A phenylalanine on a helix of the Listeria methylated-DNA--[protein]-cysteine S-methyltransferase lies within the site addressed here by a helical, 70-residue minibinder. All structures and binding effects are computed estimates, and only experiments could confirm them.

Target sequence: MIEYDEFGPARLFFAVREDKLIFVSGCECGEKELQDWLAKHFPAEQTVRVELPVFREWLRAYFAGEKVGIPPYGLTGTAFQKQVWEALFEVHRGETISYTALAEKIGKKSAVRAVASAVGKNPLLIVCPCHRIIGKNGTLHGYRGGLAMKKRLLELEQSN

Starting binder: SALKRLEDDIVALIFLIGGDRELRREAKALLRKIEAAIRDGDDTPETIRSLARELQRIYAKLKAKARAAQ

Modelled complex:
Amino acid sequence: MIEYDEFGPARLFFAVREDKLIFVSGCECGEKELQDWLAKHFPAEQTVRVELPVFREWLRAYFAGEKVGIPPYGLTGTAFQKQVWEALFEVHRGETISYTALAEKIGKKSAVRAVASAVGKNPLLIVCPCHRIIGKNGTLHGYRGGLAMKKRLLELEQSN
Amino acid sequence: SALKRLEDDIVALIFLIGGDRELRREAKALLRKIEAAIRDGDDTPETIRSLARELQRIYAKLKAKARAAQ
């Protein structure tokens, strides 16, 4: 069974399976983004809307600029995608690196475009910090939650 | 609790507002009201409904500004 909840009036939705965070939507992307993703990856699983106070408090603390750890999570994807996503956790709050630097970090320097594609498919927005990967010129390039959200997250992380 | 949910919601709203000075001032004022209600244990239905209405009003203003700016 998959449990999900909403954070804020912006309808940031997130889902938990077996006490692990499995999906975080973009701001304003709403319940539809979550439900489409669950239908694709867990079509036979029952889903239920419930209060999930532990993960709501994590999000509140993050948005308030407080120092937060990594909550329990589960990654849904290919082995290559998971390798890319696991490396993102090493890019700390207030830091940014290039897509090329990320590819070098995981020994995939010749596959930067494939790495960038995997970054864009990150299922755990905010928690798995793909927003910290930018172009060498400071260009944002893309973000599953939209460039406005990516910019806001970077601004939040620089101000604290 | 309902007050805790409102606190979470207003923190997210302040993030979404960003640099809009008028809306940030309104949202931060509402955050202070919610924090005071939590501190004082003021969780009556009237208090919660009043705070929730203020939050929705600020969010409606944000959405209206976003549509106008498109």

That phenylalanine is F63. Near it on the target lie a charged helical face (R56, E57, R60), a strand and loop (F7 to A10), and another helix (M149 to L156). The binder approaches mainly through helix 1. Each mutant is compared with the baseline, the best design up to that point.

## Mutant 1: A66E

If A66E goes ahead, the starting design is predicted to be outperformed as a binder. Neither alanine nor glutamate at this helix 3 position holds a steady target contact, and binder V11 loses its contact with target A64, so the contacts do not explain the gain. A66E enters the baseline.

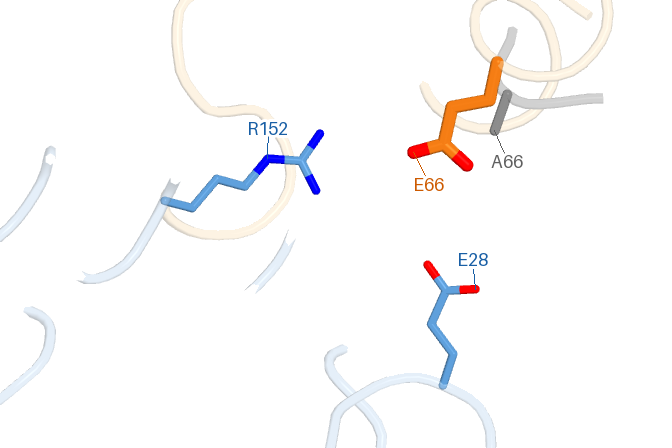
A66E near target E28 and R152, with the old side chain gray, the new one orange and target residues blue. The close-ups each come from a single predicted structure, whose polar contacts are dashed; a bond that most other predictions lack is treated as absent in the text.

## Mutant 2: V11L

The binder with V11L is predicted to underperform the baseline. In helix 1, valine rests against target R60 and F63, and leucine also reaches A64. Binder F15 picks up target C27 and M149, while binder L13 leaves target P9. The longer side chain may nudge the helix into a poorer fit despite the added contacts. V11 stays.

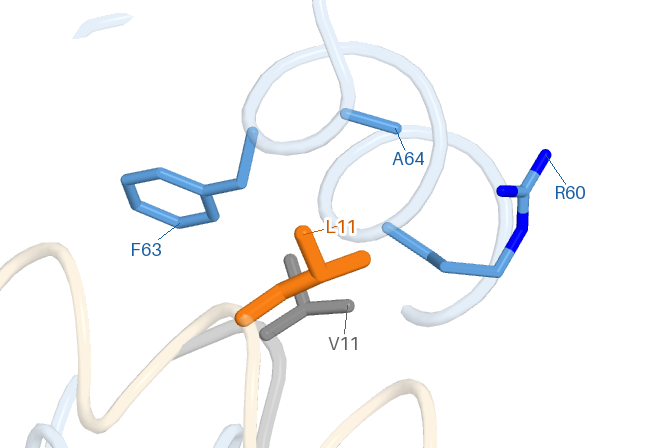
V11L beside target R60, F63 and A64.

## Mutant 3: L16Q

Relative to the baseline, L16Q lowers predicted affinity. This helix 1 leucine lies against target P9 and A10, and its backbone hydrogen-bonds to target R152. Glutamine only grazes R152, and the binder docks differently. A polar amide is probably a poor cover for that nonpolar stretch of loop, and L16 stays.

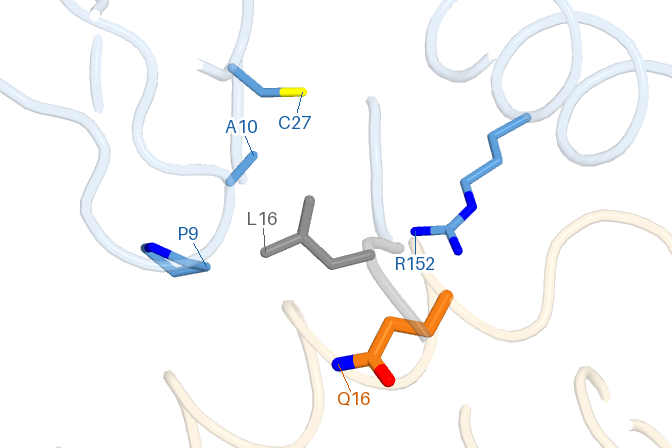
L16Q with target P9, A10, C27 and R152.

## Mutant 4: E7Q

E7Q appears to have no effect on modelled binding. Glutamate and glutamine both lean on target R60 from helix 1, which suggests that this contact does not depend on a negative charge. The baseline is unchanged.

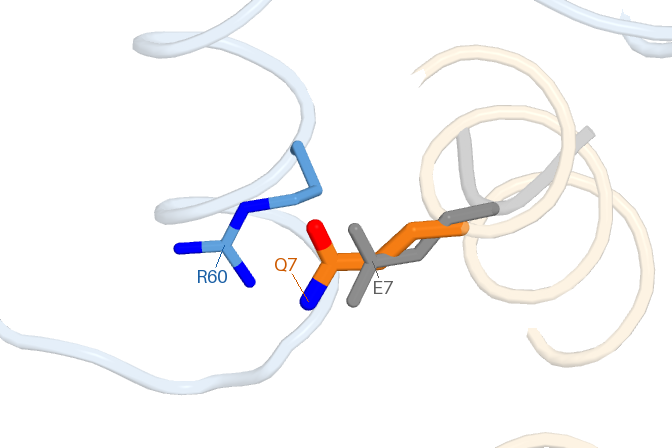
E7Q beside target R60.

## Mutant 5: L13Y+Y59I

After L13Y+Y59I, the binder is expected to lose affinity relative to the baseline. Tyrosine at 13 in helix 1 keeps leucine's contact with target P9, but isoleucine at 59 in helix 3 gives up the one its predecessor made with that proline. Binder A12 and F15 gain contacts, while binder R5 loses its salt bridge to target E51 and binder D8 leaves target F7. Aromatic rings pack well on proline, so losing Y59 may matter, although the two swaps cannot be separated. Neither is kept.

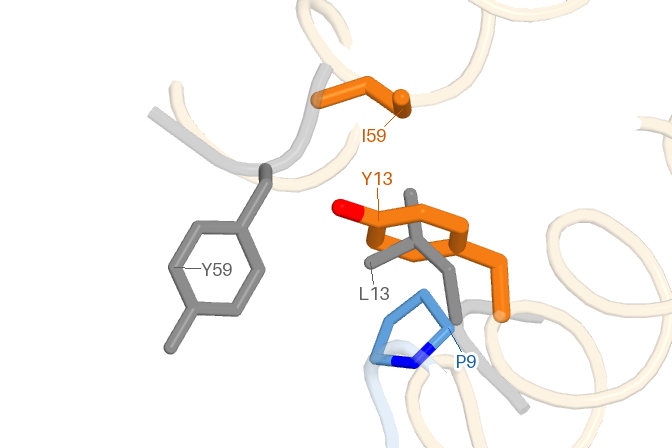
L13Y+Y59I around target P9.

## Mutant 6: E7R+A12Q

If E7R+A12Q is engineered into helix 1, the target is predicted to find the binder a far tighter partner. Arginine at 7 keeps the contact with target R60, despite their like charges, and adds a salt bridge to target E57, which binder K4 relinquishes. Alanine at 12 touches only target F7. Glutamine packs against target F7, G8, P9 and F63 and hydrogen-bonds to the backbone of F7 and A10. Binder V11 also regains target A64, and binder F15 reaches target L156.

The glutamine plausibly fills vacant space while satisfying exposed backbone groups, but the credit belongs to the pair. Both swaps join A66E in the baseline.

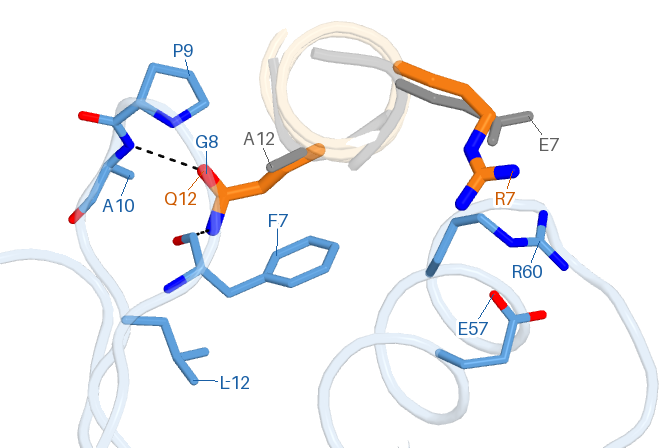
E7R+A12Q with target F7 to A10, L12, E57 and R60.

## Mutant 7: Q12F+T44S

If Q12F+T44S goes ahead, the baseline is predicted to be matched. Phenylalanine gives up glutamine's hydrogen bonds and packs among target F7, A10, L12, C27, F63 and M149, while binder R5 gains polar contacts, including a salt bridge to target D5. Nonpolar burial may offset the lost bonds. Binder position 44, in a loop, has no steady target contact with either side chain. Neither swap is adopted.

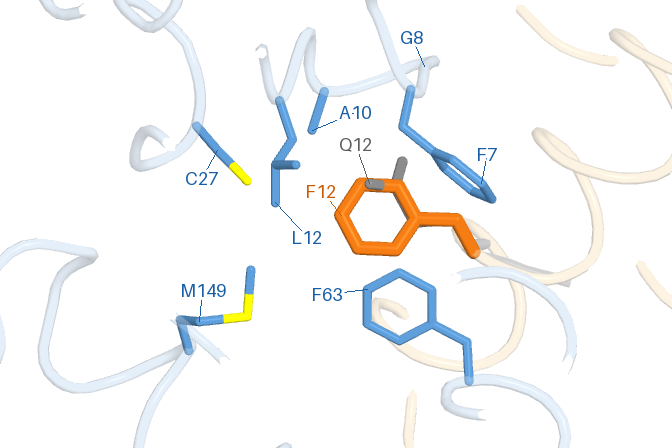
Q12F among target F7, A10, L12, C27, F63 and M149.

## Mutant 8: R5M+F15I

The binder with R5M+F15I is predicted to fall far short of the baseline. In helix 1, R5 forms a salt bridge with target E51, and F15 lies against target F63, R152, L153 and L156. The mutant cannot be placed on the target with confidence, so its contacts are unknown. Removing either the charge or the ring could be responsible, and both original residues stay.

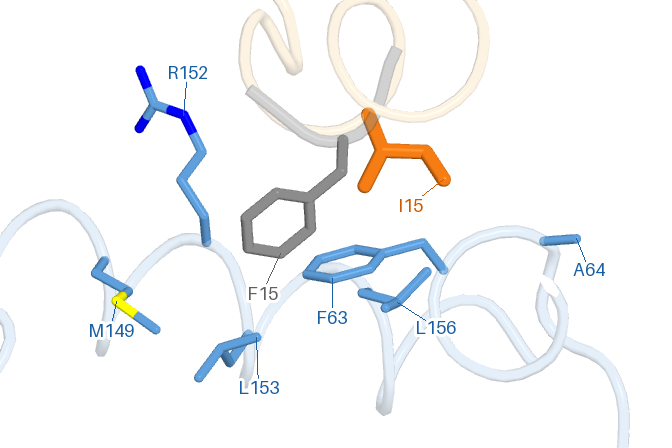
F15I with target F63, M149, R152, L153 and L156.

## Mutant 9: R57S

R57S keeps predicted affinity at about baseline. Neither side chain at this helix 3 position engages the target steadily, consistent with the neutral result. Binder E66 comes near the like-charged target E28 at no evident cost. The swap is not retained.

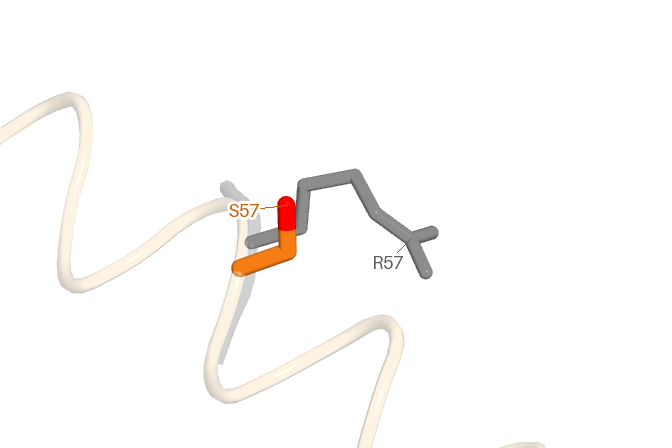
R57S, with no target residue close enough to be drawn.

## Mutant 10: K4R

K4R appears to leave modelled binding unchanged. This helix 1 lysine has had no steady target contact since binder R7 took over target E57, and arginine, which preserves the charge, finds none either. K4 stays.

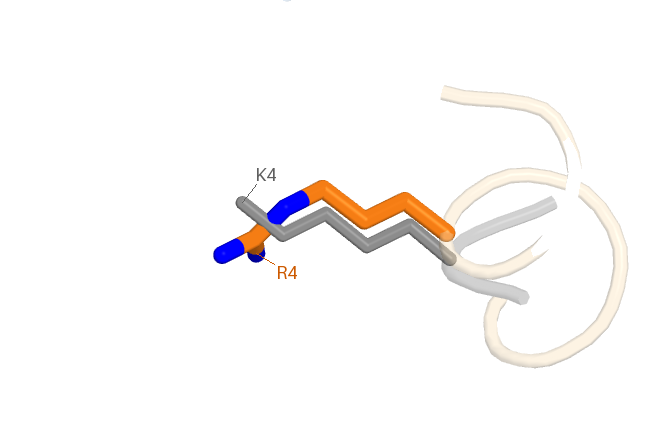
K4R, with no target residue within drawing range.

## Mutant 11: F15L

After F15L, the binder is expected to show a large loss in affinity. The ring's contacts with target F63, R152, L153 and L156 give way to a model with no reliable docking position. This single swap shows that changing F15 is enough to cause a predicted loss like that of mutant 8. Leucine is hydrophobic too, so the site probably needs the breadth of an aromatic ring. F15 stays.

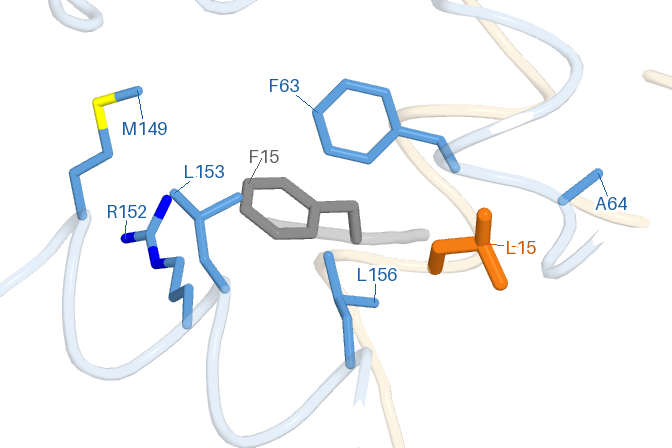
F15L with target F63, M149, R152, L153 and L156.

## Mutant 12: Q12F+R57S

If Q12F+R57S is engineered into the binder, the target is predicted to find it an essentially unchanged partner. Phenylalanine again trades hydrogen bonds for packing, here against target F7, L12, C27, F63 and M149, and binder R5 again reaches target D5. Binder S57 makes no steady contact. Because R57S is neutral alone, phenylalanine looks like an even substitute for glutamine at 12. The baseline stands.

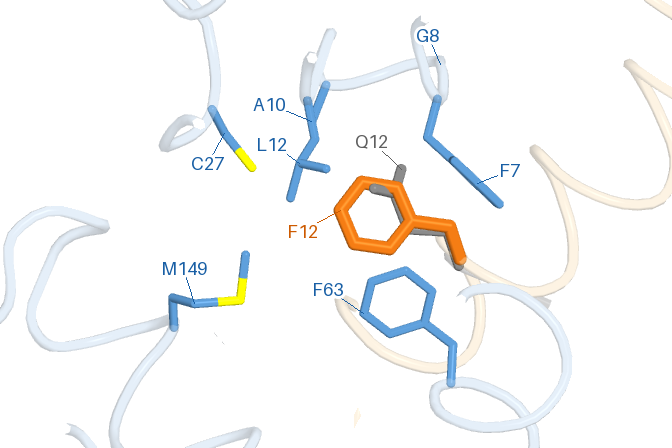
Q12F among target F7, L12, C27, F63 and M149.

## Mutant 13: F15W

If F15W goes ahead, it is predicted to match the baseline. Tryptophan retains target F63, R152, L153 and L156, adds C27, and hydrogen-bonds to the backbone of R152. Binder Q12, however, loses its hydrogen bond to target F7. The site evidently accepts a larger ring, with gains and losses perhaps cancelling. F15 is retained.

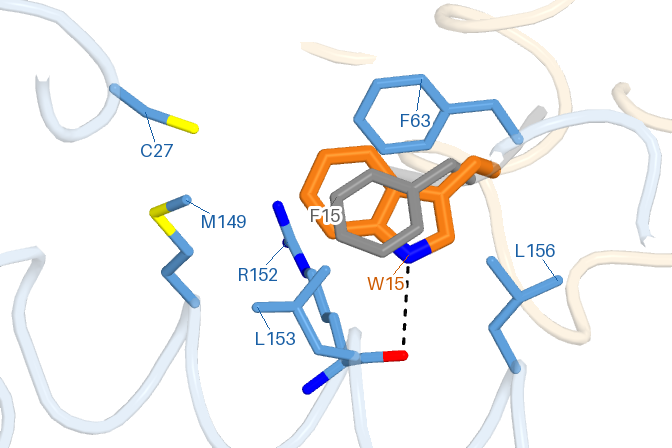
F15W with target C27, F63, R152, L153 and L156.

## Mutant 14: D9A+Q12N

The binder with D9A+Q12N is predicted to underperform the baseline by a wide margin. In helix 1, aspartate at 9 sits against target G8 and P9, which alanine hardly reaches. Asparagine at 12, one carbon shorter than glutamine, keeps the backbone hydrogen bond to target A10 but loses the one to F7 and the contact with F63. Binder L13 and L16 gain contact with target P9. Both shortened side chains may loosen the fit, and neither is kept.

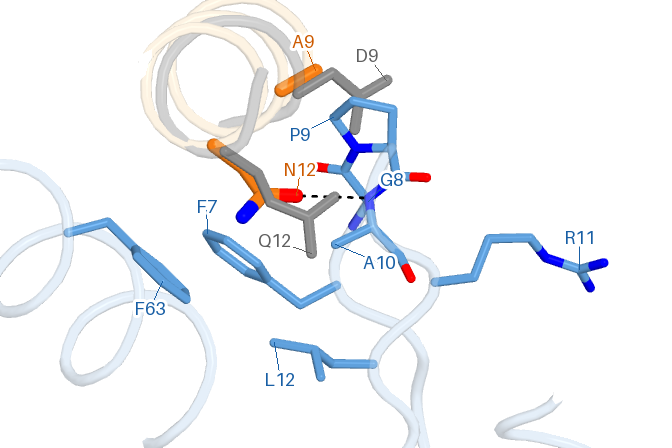
D9A+Q12N beside target F7 to L12 and F63.

## Mutant 15: Q12A+A27G

Relative to the baseline, Q12A+A27G sharply lowers predicted affinity. Alanine at 12 again touches only target F7. Binder D8 loses its salt bridge to target R56, binder D9 leaves target G8, and binder F15 leaves target L156. With binder R7 still present, this points to Q12 as an important part of the earlier gain. However, glycine at 27, though without steady target contact, could destabilize helix 2. Both swaps are dropped.

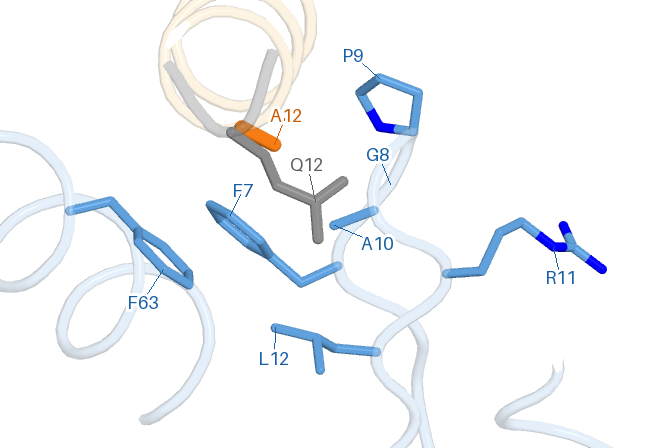
Q12A beside target F7 to L12 and F63.

## Mutant 16: F15A+I17D

F15A+I17D appears to impair modelled binding severely. Alanine at 15 still touches target F63 and L156 but loses R152 and L153. At position 17 in helix 1, isoleucine and aspartate both just brush target R152. New contacts from binder L16 to target F63 and binder Y59 to the backbone of target P9 do not compensate. Removing the ring is a likely cause, given F15L, although the aspartate may contribute. Neither swap is kept.

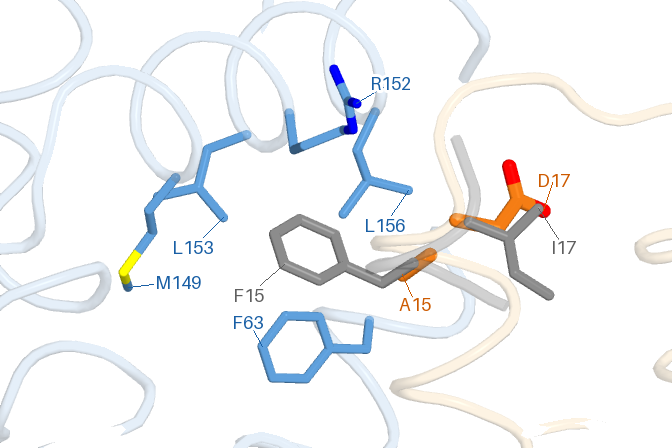
F15A+I17D with target F63, M149, R152, L153 and L156.

## Final design

The best design is mutant 6, which carries E7R+A12Q+A66E. It is predicted to bind far better than the starting design, with a confidently modelled interface.

Final binder: SALKRLRDDIVQLIFLIGGDRELRREAKALLRKIEAAIRDGDDTPETIRSLARELQRIYAKLKAKERAAQ

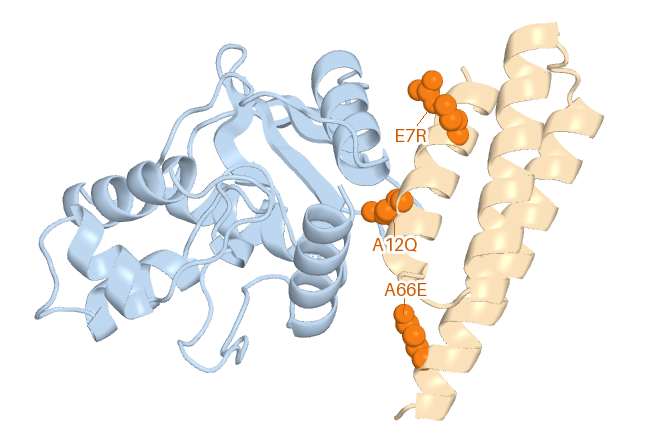
The final complex, with the target pale blue, the binder pale orange and side chains that differ from the start as orange spheres.

The predictions favor a helix that gathers binder positions 11, 12 and 15 around target F63. Position 15 calls for an aromatic ring, phenylalanine or tryptophan, against target F63, R152, L153 and L156. Position 12 suits a side chain long enough to reach F63, either glutamine bonding to the target backbone or phenylalanine packing in its place. Valine is preferred to leucine at 11, and leucine to glutamine at 16.

Around this core, the favored design pairs binder R5, R7 and D8 with target E51, E57 and R56, respectively, and holds binder D9 and Y59 against target P9, although the separate value of these contacts is untested. Conservative or polar swaps at binder positions 4, 44 and 57 offer no evident benefit, while E66 helps for reasons the contacts do not reveal. The predictions argue most strongly against removing the ring at 15 and, on evidence from paired swaps, against shortening the side chain at 12.